The antibody covers a patch of bacterial cytidine deaminase made of the helix near the start of the chain and a neighboring loop and strand from much later in the sequence.

The target sequence is: MMDTKALIQETLDLRQKAYAIYSNFHVGAILVTEDDQKYKGVNIEISSYGLTICAERLAVFKARADGIEKFKAIFIASDSEKITSPCGACRQVLWELAGDIDVFMINRHGEYKKMKMSQLLPVGFDRSFL

The starting antibody Fv is: VH: EVKLVESGGDLVKPGGSLKLSCAASGFTFSDFEMSWVRQTPDKRLEWVATIEDYEGATYYPDSVKGRFTISRDNAKNTLYLQMSSLKSEDTAMYYCARGREGSYYQIAYWGQGTTVTVSS VL: DIELTQSPSSLTVTAGEKVTMSCKSSQSLKYKSSSTEYLTWYQQKPGQPPKLLIYWVSKRDSGVPDRFTGSGSGRDFTLTISSVQAEDLAVYYCQNGLGTIFTFGAGTKLELK

Structure prediction before any mutation:
């Protein structure tokens, strides 16, 4: 069973494992499978711009490499005072590889906003939905 | 305006059972963590149960675990507390409580309470 | 289990005075790498349910007057009322929100002479 309060706290703690030496901005992500297994990701920054990997992509790639295809939620915590959403590229990757899961977007204080992935999709960037 | 209205408090003998209800309005009920907190006659506050938003997890202190069950009916905007094996120390005013928006760490709104008295 | 000890149990003061009350935790409320401490204060006026006053140690809830100040860190927390007013007659409770359990202090009762 998914324990949301504990997952929020665990995702906040996970930020300390980020390799964020260029931005000093730490992101942790926990992807939860239908069987309540957890796949963890952190942002890992490389000086070559296109090689940096965001926390949520790392989490979903790790799960897919293990052959896991069914998920129910992702928790994403950052150092931000504000609740921020995944970038457009990360939204697209999550949609394609994880589907219409619950997305918990968590600020540095543990405040969160919960949305379905379909509410965050490029559909929000696709004007026909607006 | 947020509104929480408790009902079902009564006088019950030790070992008895009782079900409390809380009717919620003024917010999207399913989006919020809901709790029961009781205030004993000596004015101490004691948390008794929490249920997370939507189909979320439930949490209980050891003092009521196994005897009390929190549940919610999101279609009816109603929170419940099923109490069984009641003891005299369960005598209290029971408050329905709603969490702060987007937070599991605080209570933002409290109802007026319903009184449970467990006495021989 | 985290226990919260509030002191004093009651205070009697004259309107306009500054009051300070204490909440001490049996364990640190700092969670691992998080800097946020989930210590909350509630105000309960006579005949009313409790009301959220301060969260995260020092953040006033919307509509709470500036005379209420929360402070502290780790295990030791303080609520200060800089100039007590008649409407501040209440019992003040601290609460720990860290983890999956909630605990409350026993309260500090504020009375006016």
């Amino acid at each position: 069973m998914m324990d949301t309060k504990a997952l929020i706290q665990e995702t906040l703690d996970l930020r300390q494992k980020a390799y964020a030496i260029y931005s000093n901005f730490h992101v942790g992500a926990i992807l939860v499978t239908e069987d309540d297994q957890k796949y963890k990701g952190v942002n890992i920054e490389i000086s070559s711009y296109g090689l940096t990997i965001c926390a949520e992509r790392l989490a979903v790639f790790k799960a897919r490499a293990d052959g896991i295809e069914k998920f129910k939620a992702i928790f994403i915590a950052s150092d931000s005072e504000k609740i921020t959403s995944p970038c457009g590229a990360c939204r697209q990757v999550l949609w394609e590889l994880a589907g219409d899961i619950d997305v918990f977007m968590i600020n540095r204080h543990g405040e969160y906003k919960k949305m379905k992935m379909s509410q965050l999709l490029p559909v929000g960037f696709d004007r026909s939905f607006l | 305006e947020v509104k929480l209205v408790e009902s079902g408090g009564d006088l019950v003998k030790p070992g008895g059972s009782l079900k409390l209800s809380c009717a919620a309005s003024g917010f999207t009920f399913s989006d919020f963590e809901m709790s029961w907190v009781r205030q004993t006659p000596d004015k101490r506050l004691e948390w008794v149960a929490t249920i997370e938003d939507y189909e979320g997890a439930t949490y209980y202190p050891d003092s009521v675990k196994g005897r009390f069950t929190i549940s919610r009916d999101n279609a009816k905007n109603t929170l419940y507390l099923q109490m069984s094996s009641l003891k005299s120390e369960d005598t209290a005013m029971y408050y329905c409580a709603r969490g702060r928006e987007g937070s599991y760490y605080q209570i933002a709104y409290w109802g007026q309470g319903t009184t449970v008295t467990v006495s021989s | 289990d985290i226990e919260l000890t509030q002191s004093p149990s009651s205070l009697t003061v004259t309107a306009g005075e500054k009051v300070t009350m204490s909440c001490k935790s049996s364990q640190s409320l700092k969670y691992k790498s998080s800097s946020t401490e989930y210590l909350t204060w509630y105000q309960q006026k006579p005949g009313q349910p409790p009301k959220l006053l301060i969260y995260w140690v020092s953040k006033r809830d919307s509509g709470v007057p500036d005379r209420f100040t929360g402070s502290g860190s780790g295990r030791d927390f303080t609520l200060t009322i800089s100039s007590v007013q008649a409407e501040d007659l209440a019992v003040y409770y601290c609460q720990n929100g860290l983890g999956t359990i909630f605990t409350f202090g026993a309260g500090t009762k504020l009375e006016l002479k």

Antibody residues are marked HC (heavy chain) or LC (light chain) and numbered sequentially along each chain; unmarked residues belong to the target. All structures and outcomes here are computed, with each mutation judged from a predicted interface and nothing measured. Each design is compared with the reference, the best so far, which is initially the starting antibody.

Q: What happens if we mutate HC serine 103 to phenylalanine, LC tyrosine 38 to arginine and LC leucine 98 to isoleucine together?

A: The design ranks lower. In the reference, HC Ser103 (CDR-H3) grazes Tyr112, LC Tyr38 (CDR-L1) hydrogen-bonds to the His109 backbone, and LC Leu98 (CDR-L3) brushes Gln9. The mutant cannot be placed reliably on the target, and no single mutation can be blamed.

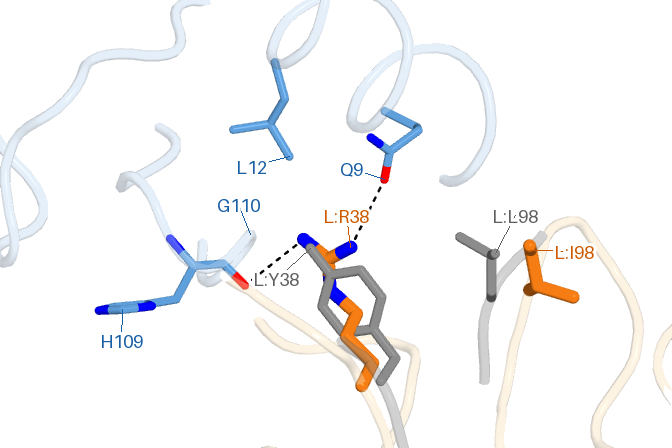
LC tyrosine 38 to arginine and LC leucine 98 to isoleucine near Gln9, Leu12, His109 and Gly110, with old side chains gray, new ones orange and target residues blue. Each close-up shows one of several predicted models, with close polar atoms joined by dashes; the text follows the consensus of the predictions, so the two can differ.

Q: What about LC tyrosine 38 to serine, alone?

A: Computed binding goes down, and the pose is again uncertain. Serine keeps a hydroxyl but is probably too short to carry it to the His109 backbone.

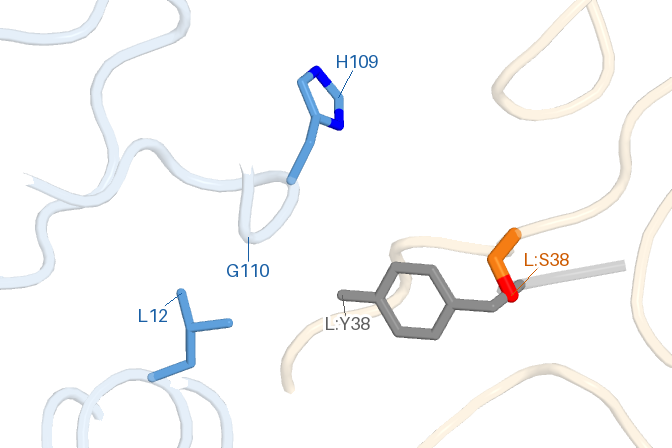
LC tyrosine 38 to serine, with Leu12, His109 and Gly110.

Q: How does HC serine 103 to lysine fare?

A: It is disfavored by the calculation and yields no dependable pose. The serine's faint contact with Tyr112 explains little, though both larger replacements appear in lower-ranking designs, so space may be limited.

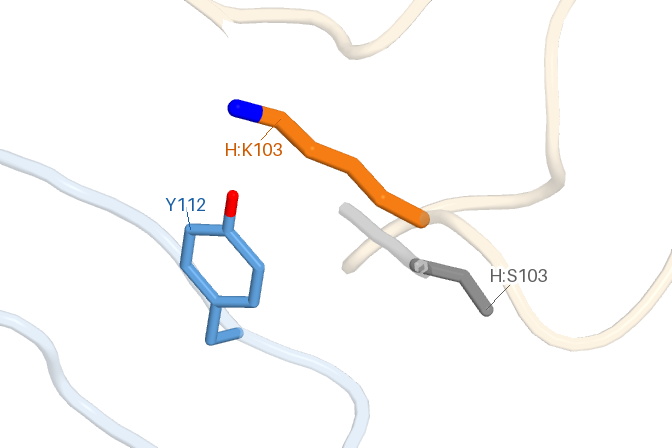
HC serine 103 to lysine, beside Tyr112.

Q: And LC tyrosine 31 to valine?

A: Predicted affinity decreases. This CDR-L1 ring rests against Gln9 on the helix. The mutant's placement is uncertain, but a short, branched valine presumably cannot cover the same surface.

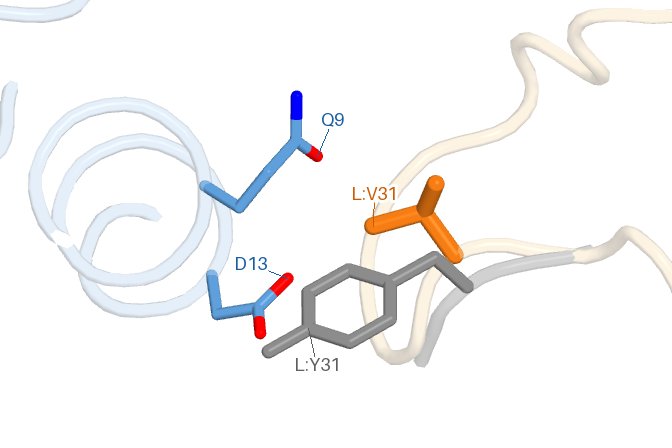
LC tyrosine 31 to valine, with Gln9 and Asp13.

Q: What does HC aspartate 53 to tryptophan do?

A: Computed binding goes up sharply. The aspartate, in CDR-H2, hardly reaches Tyr112 and Lys114. Tryptophan lies against both and against Phe104, and hydrogen-bonds to Tyr112. Its broad ring seems suited to these aromatic side chains and the lysine's hydrocarbon stem. Next door, HC Tyr54 gains contact with Met2 and Thr4 and a hydrogen bond to Asp102. This design becomes the reference.

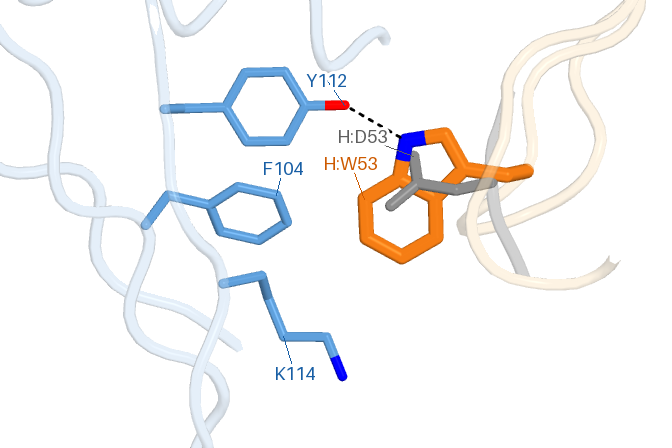
HC aspartate 53 to tryptophan, with Phe104, Tyr112 and Lys114.

Q: Does LC isoleucine 101 to threonine matter?

A: Yes, it ranks higher and is carried forward. Neither side chain at this CDR-L3 position has a consistent contact with the target, so the contacts do not explain the gain.

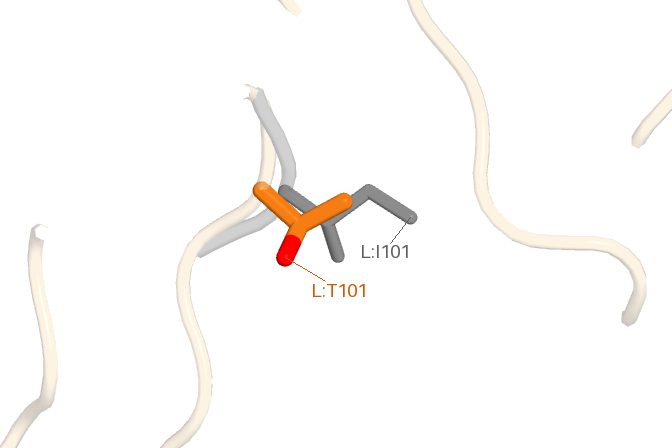
LC isoleucine 101 to threonine, with no target residue close enough to draw.

Q: What if we now revert HC tryptophan 53 to aspartate?

A: Predicted affinity decreases steeply. The ring's packing and hydrogen bond give way to glancing contact with Tyr112 and Lys114, and HC Tyr54 loses Met2, Thr4 and Asp102. New CDR-L1 contacts with Gln9 and Gln16 apparently do not compensate. The tryptophan stays.

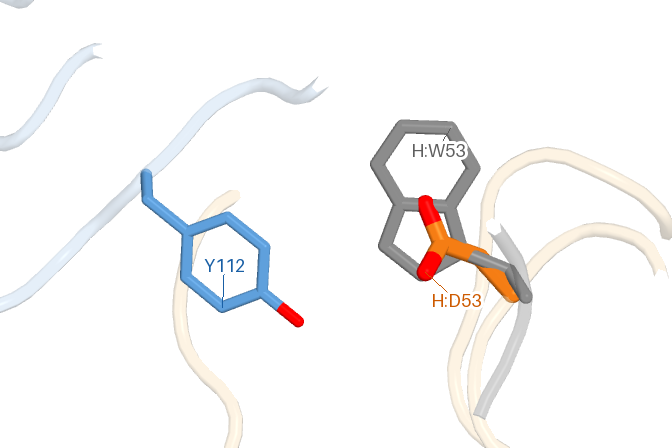
HC tryptophan 53 to aspartate near Tyr112, with the old binder laid onto the new pose.

Q: What comes of LC serine 33 to lysine?

A: The calculation strongly disfavors it. In the reference, this CDR-L1 serine hydrogen-bonds to Asp13, sits against Asp13 and Gln16, and bonds to Arg15 through a backbone contact. Lysine could in principle pair with Asp13, yet no trustworthy pose emerges. A snug site may need small size more than complementary charge.

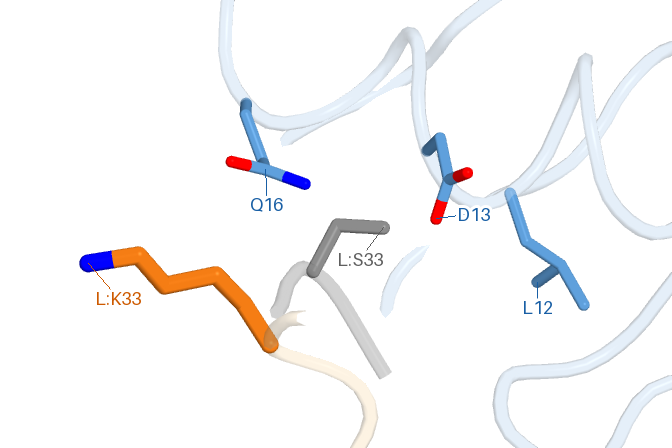
LC serine 33 to lysine, with Leu12, Asp13 and Gln16.

Q: Where does HC tyrosine 105 to leucine rank?

A: Far lower, with the pose unresolved. This CDR-H3 tyrosine bridges helix and loop, touching Lys5 and Gly110 and hydrogen-bonding to Gln9. Leucine lacks both the flat ring and the hydroxyl, and either loss could matter.

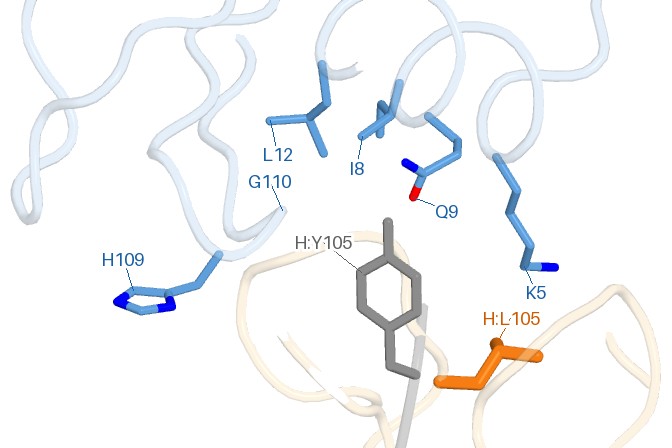
HC tyrosine 105 to leucine, with Lys5, Ile8, Gln9, Leu12, His109 and Gly110.

Q: What is the effect of HC glutamate 52 to aspartate?

A: Predicted affinity increases, giving a new reference. The CDR-H2 glutamate hydrogen-bonds to Thr4 and its backbone but lies close to the similarly charged Asp3. The shorter aspartate keeps one of those bonds without that close approach, so relief of repulsion is a plausible cause. HC Ala57 also gains contact with Met1, while HC Tyr54 and HC Tyr104 lose contacts with Thr4.

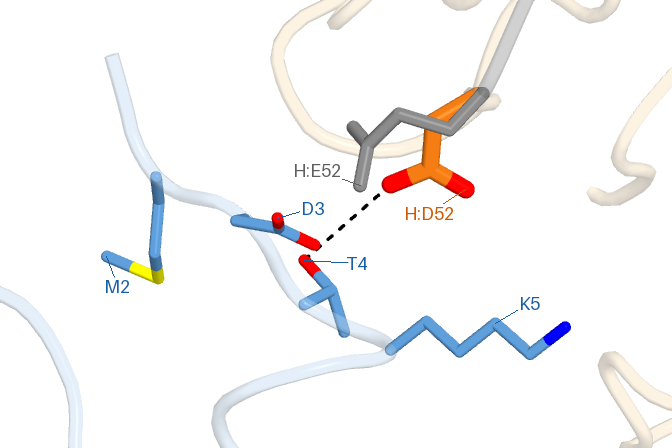
HC glutamate 52 to aspartate, with Met2, Asp3, Thr4 and Lys5.

Q: On this background, how does HC tryptophan 53 to aspartate behave?

A: Computed binding goes down, though less than before. This time the aspartate hydrogen-bonds to Tyr112 and forms a salt bridge and a backbone hydrogen bond with Lys114, which HC Tyr54 now touches too. These contacts may partly offset the lost ring, but the reference keeps tryptophan.

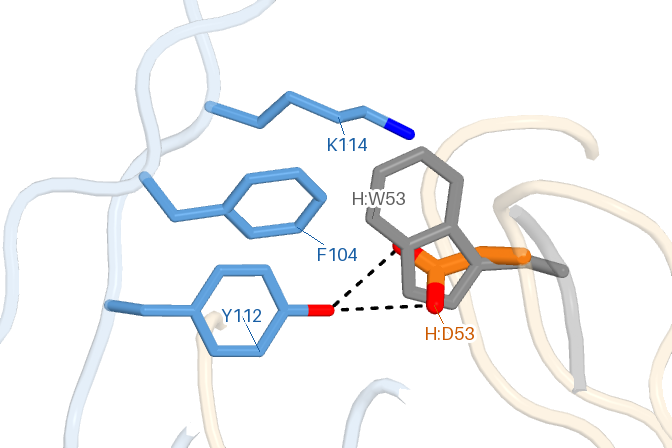
HC tryptophan 53 to aspartate, with Phe104, Tyr112 and Lys114.

Q: What follows from HC alanine 57 to threonine?

A: The ranking hardly moves, so alanine stays. This CDR-H2 position trades contact with Met1 for a hydrogen bond to the Met2 backbone. Elsewhere, LC Thr36 settles against His109 and LC Tyr31 loses a bond to Asp13. The exchanges seem to cancel.

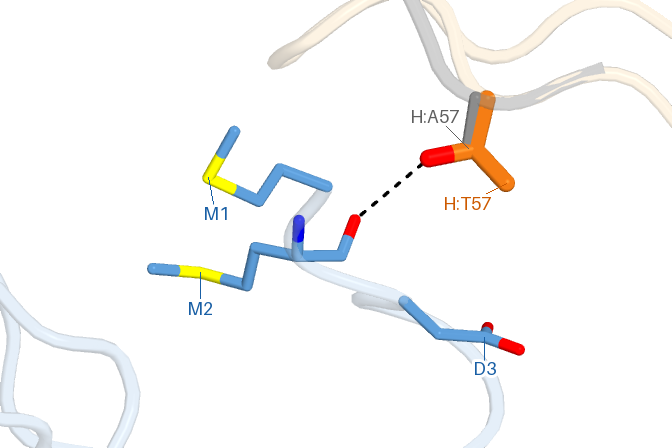
HC alanine 57 to threonine, with Met1, Met2 and Asp3.

Q: And HC tyrosine 59 to alanine?

A: Predicted affinity is essentially unchanged, and the reference stands. The CDR-H2 tyrosine touches and hydrogen-bonds to Asp3, whereas alanine makes no lasting contact. A visible bond can evidently contribute little, perhaps because water serves Asp3 equally well.

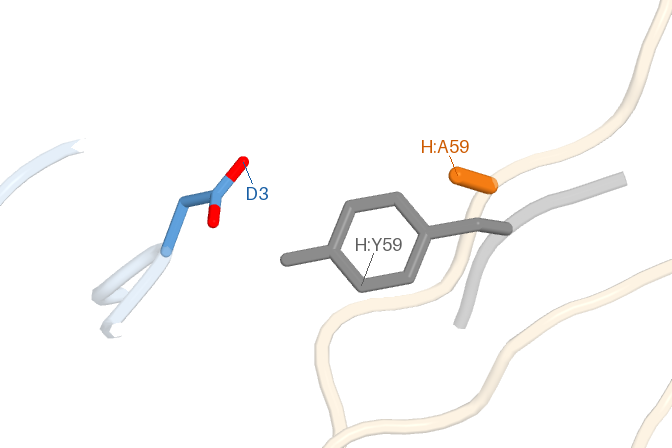
HC tyrosine 59 to alanine, beside Asp3.

Q: What happens with HC glycine 102 to lysine?

A: The design ranks much lower. The backbone-to-backbone hydrogen bond between this CDR-H3 position and Tyr112 survives, and lysine adds packing against that residue. However, HC Tyr105 loses its bond to Gln9 and LC Tyr31 its bond to Asp13. A side chain here may strain the loop or shift the antibody on the helix.

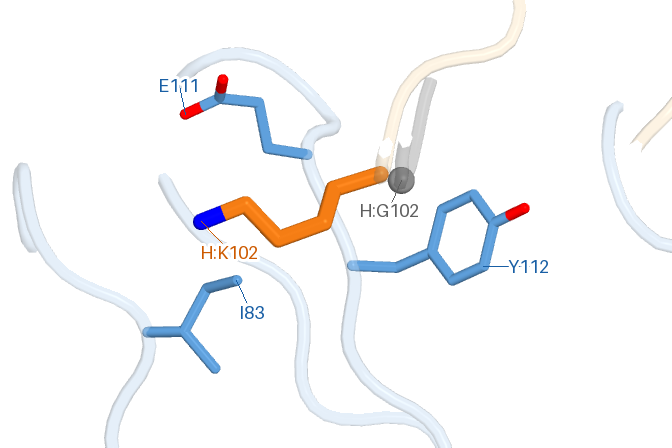
HC glycine 102 to lysine, with Ile83, Glu111 and Tyr112.

Q: What if we combine HC glutamate 33 to glutamine, HC tryptophan 53 to aspartate and HC alanine 57 to tyrosine?

A: The combination is favored by the calculation, and all three mutations enter the reference. HC position 33, in CDR-H1, has no persistent target contact before or after. HC Asp53 gives up the ring's packing but bonds to Tyr112 and pairs with Lys114. HC Tyr57 spreads across Met1, Met2 and Asp3, where alanine reached only Met1. HC Tyr54 adds contact with Lys114 and a bond to the Lys72 backbone. Since the reversion alone ranks lower, its companions presumably outweigh or alter its cost, but this design cannot divide the credit.

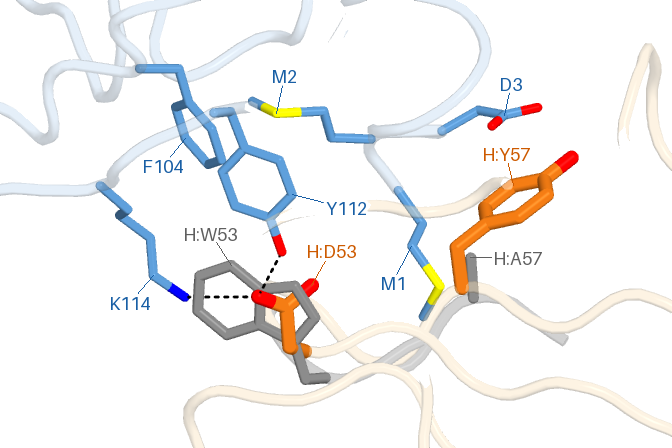
HC tryptophan 53 to aspartate and HC alanine 57 to tyrosine, with Met1, Met2, Asp3, Phe104, Tyr112 and Lys114.

Q: What does HC tyrosine 57 to alanine tell us?

A: Computed binding goes down. Contact with the target's first three residues disappears, although LC Ser33 gains a bond to Gln16. This isolates the tyrosine as a contributor, and it stays. Since threonine earlier did no better than alanine, broad coverage seems more useful here than one hydrogen bond.

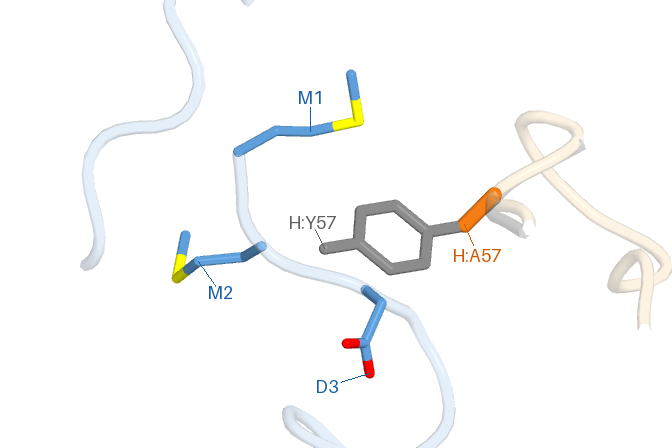
HC tyrosine 57 to alanine, with Met1, Met2 and Asp3.

Q: How does HC glutamate 55 to isoleucine compare?

A: It ranks about level, and glutamate is retained. This CDR-H2 residue touches Met2, bonds to its backbone and forms a salt bridge with Lys72, but sits near the negative Asp36. Isoleucine keeps only the Met2 packing, and the backbone bonds of HC Asp53 with Lys114 and HC Tyr54 with Lys72 also go. Lost attraction may balance lost repulsion.

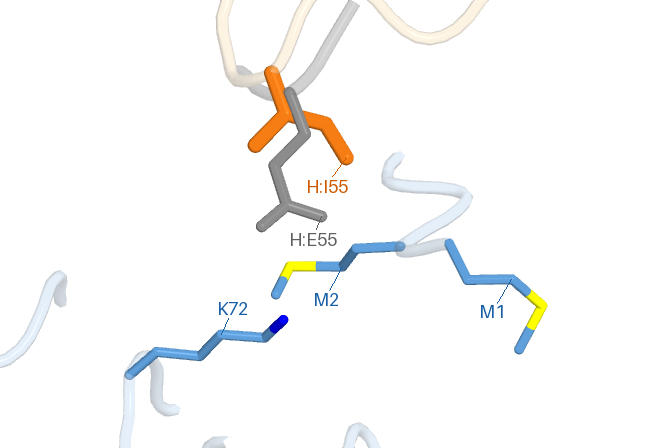
HC glutamate 55 to isoleucine, with Met1, Met2 and Lys72.

The best design overall carries HC glutamate 33 to glutamine, HC glutamate 52 to aspartate, HC alanine 57 to tyrosine and LC isoleucine 101 to threonine, with HC position 53 back at its original aspartate. It ranks far above the start, and its interface is predicted with confidence.

Its sequence is: VH: EVKLVESGGDLVKPGGSLKLSCAASGFTFSDFQMSWVRQTPDKRLEWVATIDDYEGYTYYPDSVKGRFTISRDNAKNTLYLQMSSLKSEDTAMYYCARGREGSYYQIAYWGQGTTVTVSS VL: DIELTQSPSSLTVTAGEKVTMSCKSSQSLKYKSSSTEYLTWYQQKPGQPPKLLIYWVSKRDSGVPDRFTGSGSGRDFTLTISSVQAEDLAVYYCQNGLGTTFTFGAGTKLELK

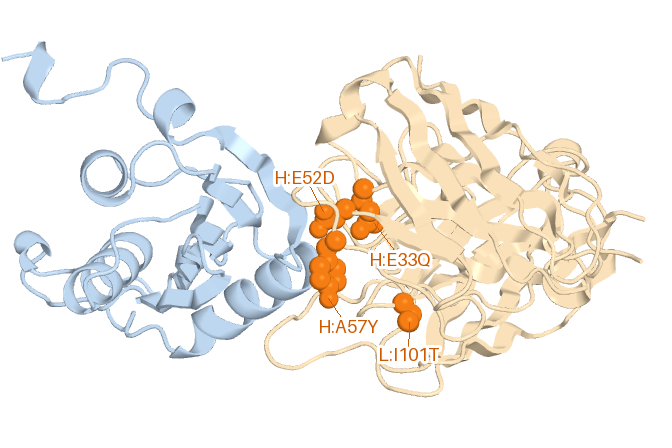
The whole final complex, with the target pale blue, the binder pale orange and side chains that differ from the start as orange spheres.

So what does this target want? The predictions favor a CDR-H3 that joins the helix to the strand, with glycine at HC 102 against the Tyr112 backbone and tyrosine at HC 105 between Lys5, Gln9 and Gly110. HC Tyr104, against the helix and Tyr112, and HC Arg100, paired with Glu111, also carry the modelled interface, though neither is mutated here. In CDR-L1, the predictions favor tyrosines at LC 31 and 38 and a small polar residue at LC 33, facing Asp13.

In CDR-H2, they favor the shorter acid at HC 52 and a broad aromatic at HC 57, over the target's N-terminus. At HC 53, tryptophan wins every one-for-one comparison, while aspartate paired with Lys114 serves in the best combination. HC 55 and 59 tolerate the substitutions tried, and threonine at LC 101 is preferred without any direct contact. The calculations argue against lysine at HC 102, HC 103 or LC 33, against shrinking the tyrosines at HC 57, HC 105, LC 31 or LC 38, and probably against a long acidic side chain at HC 52 crowding Asp3.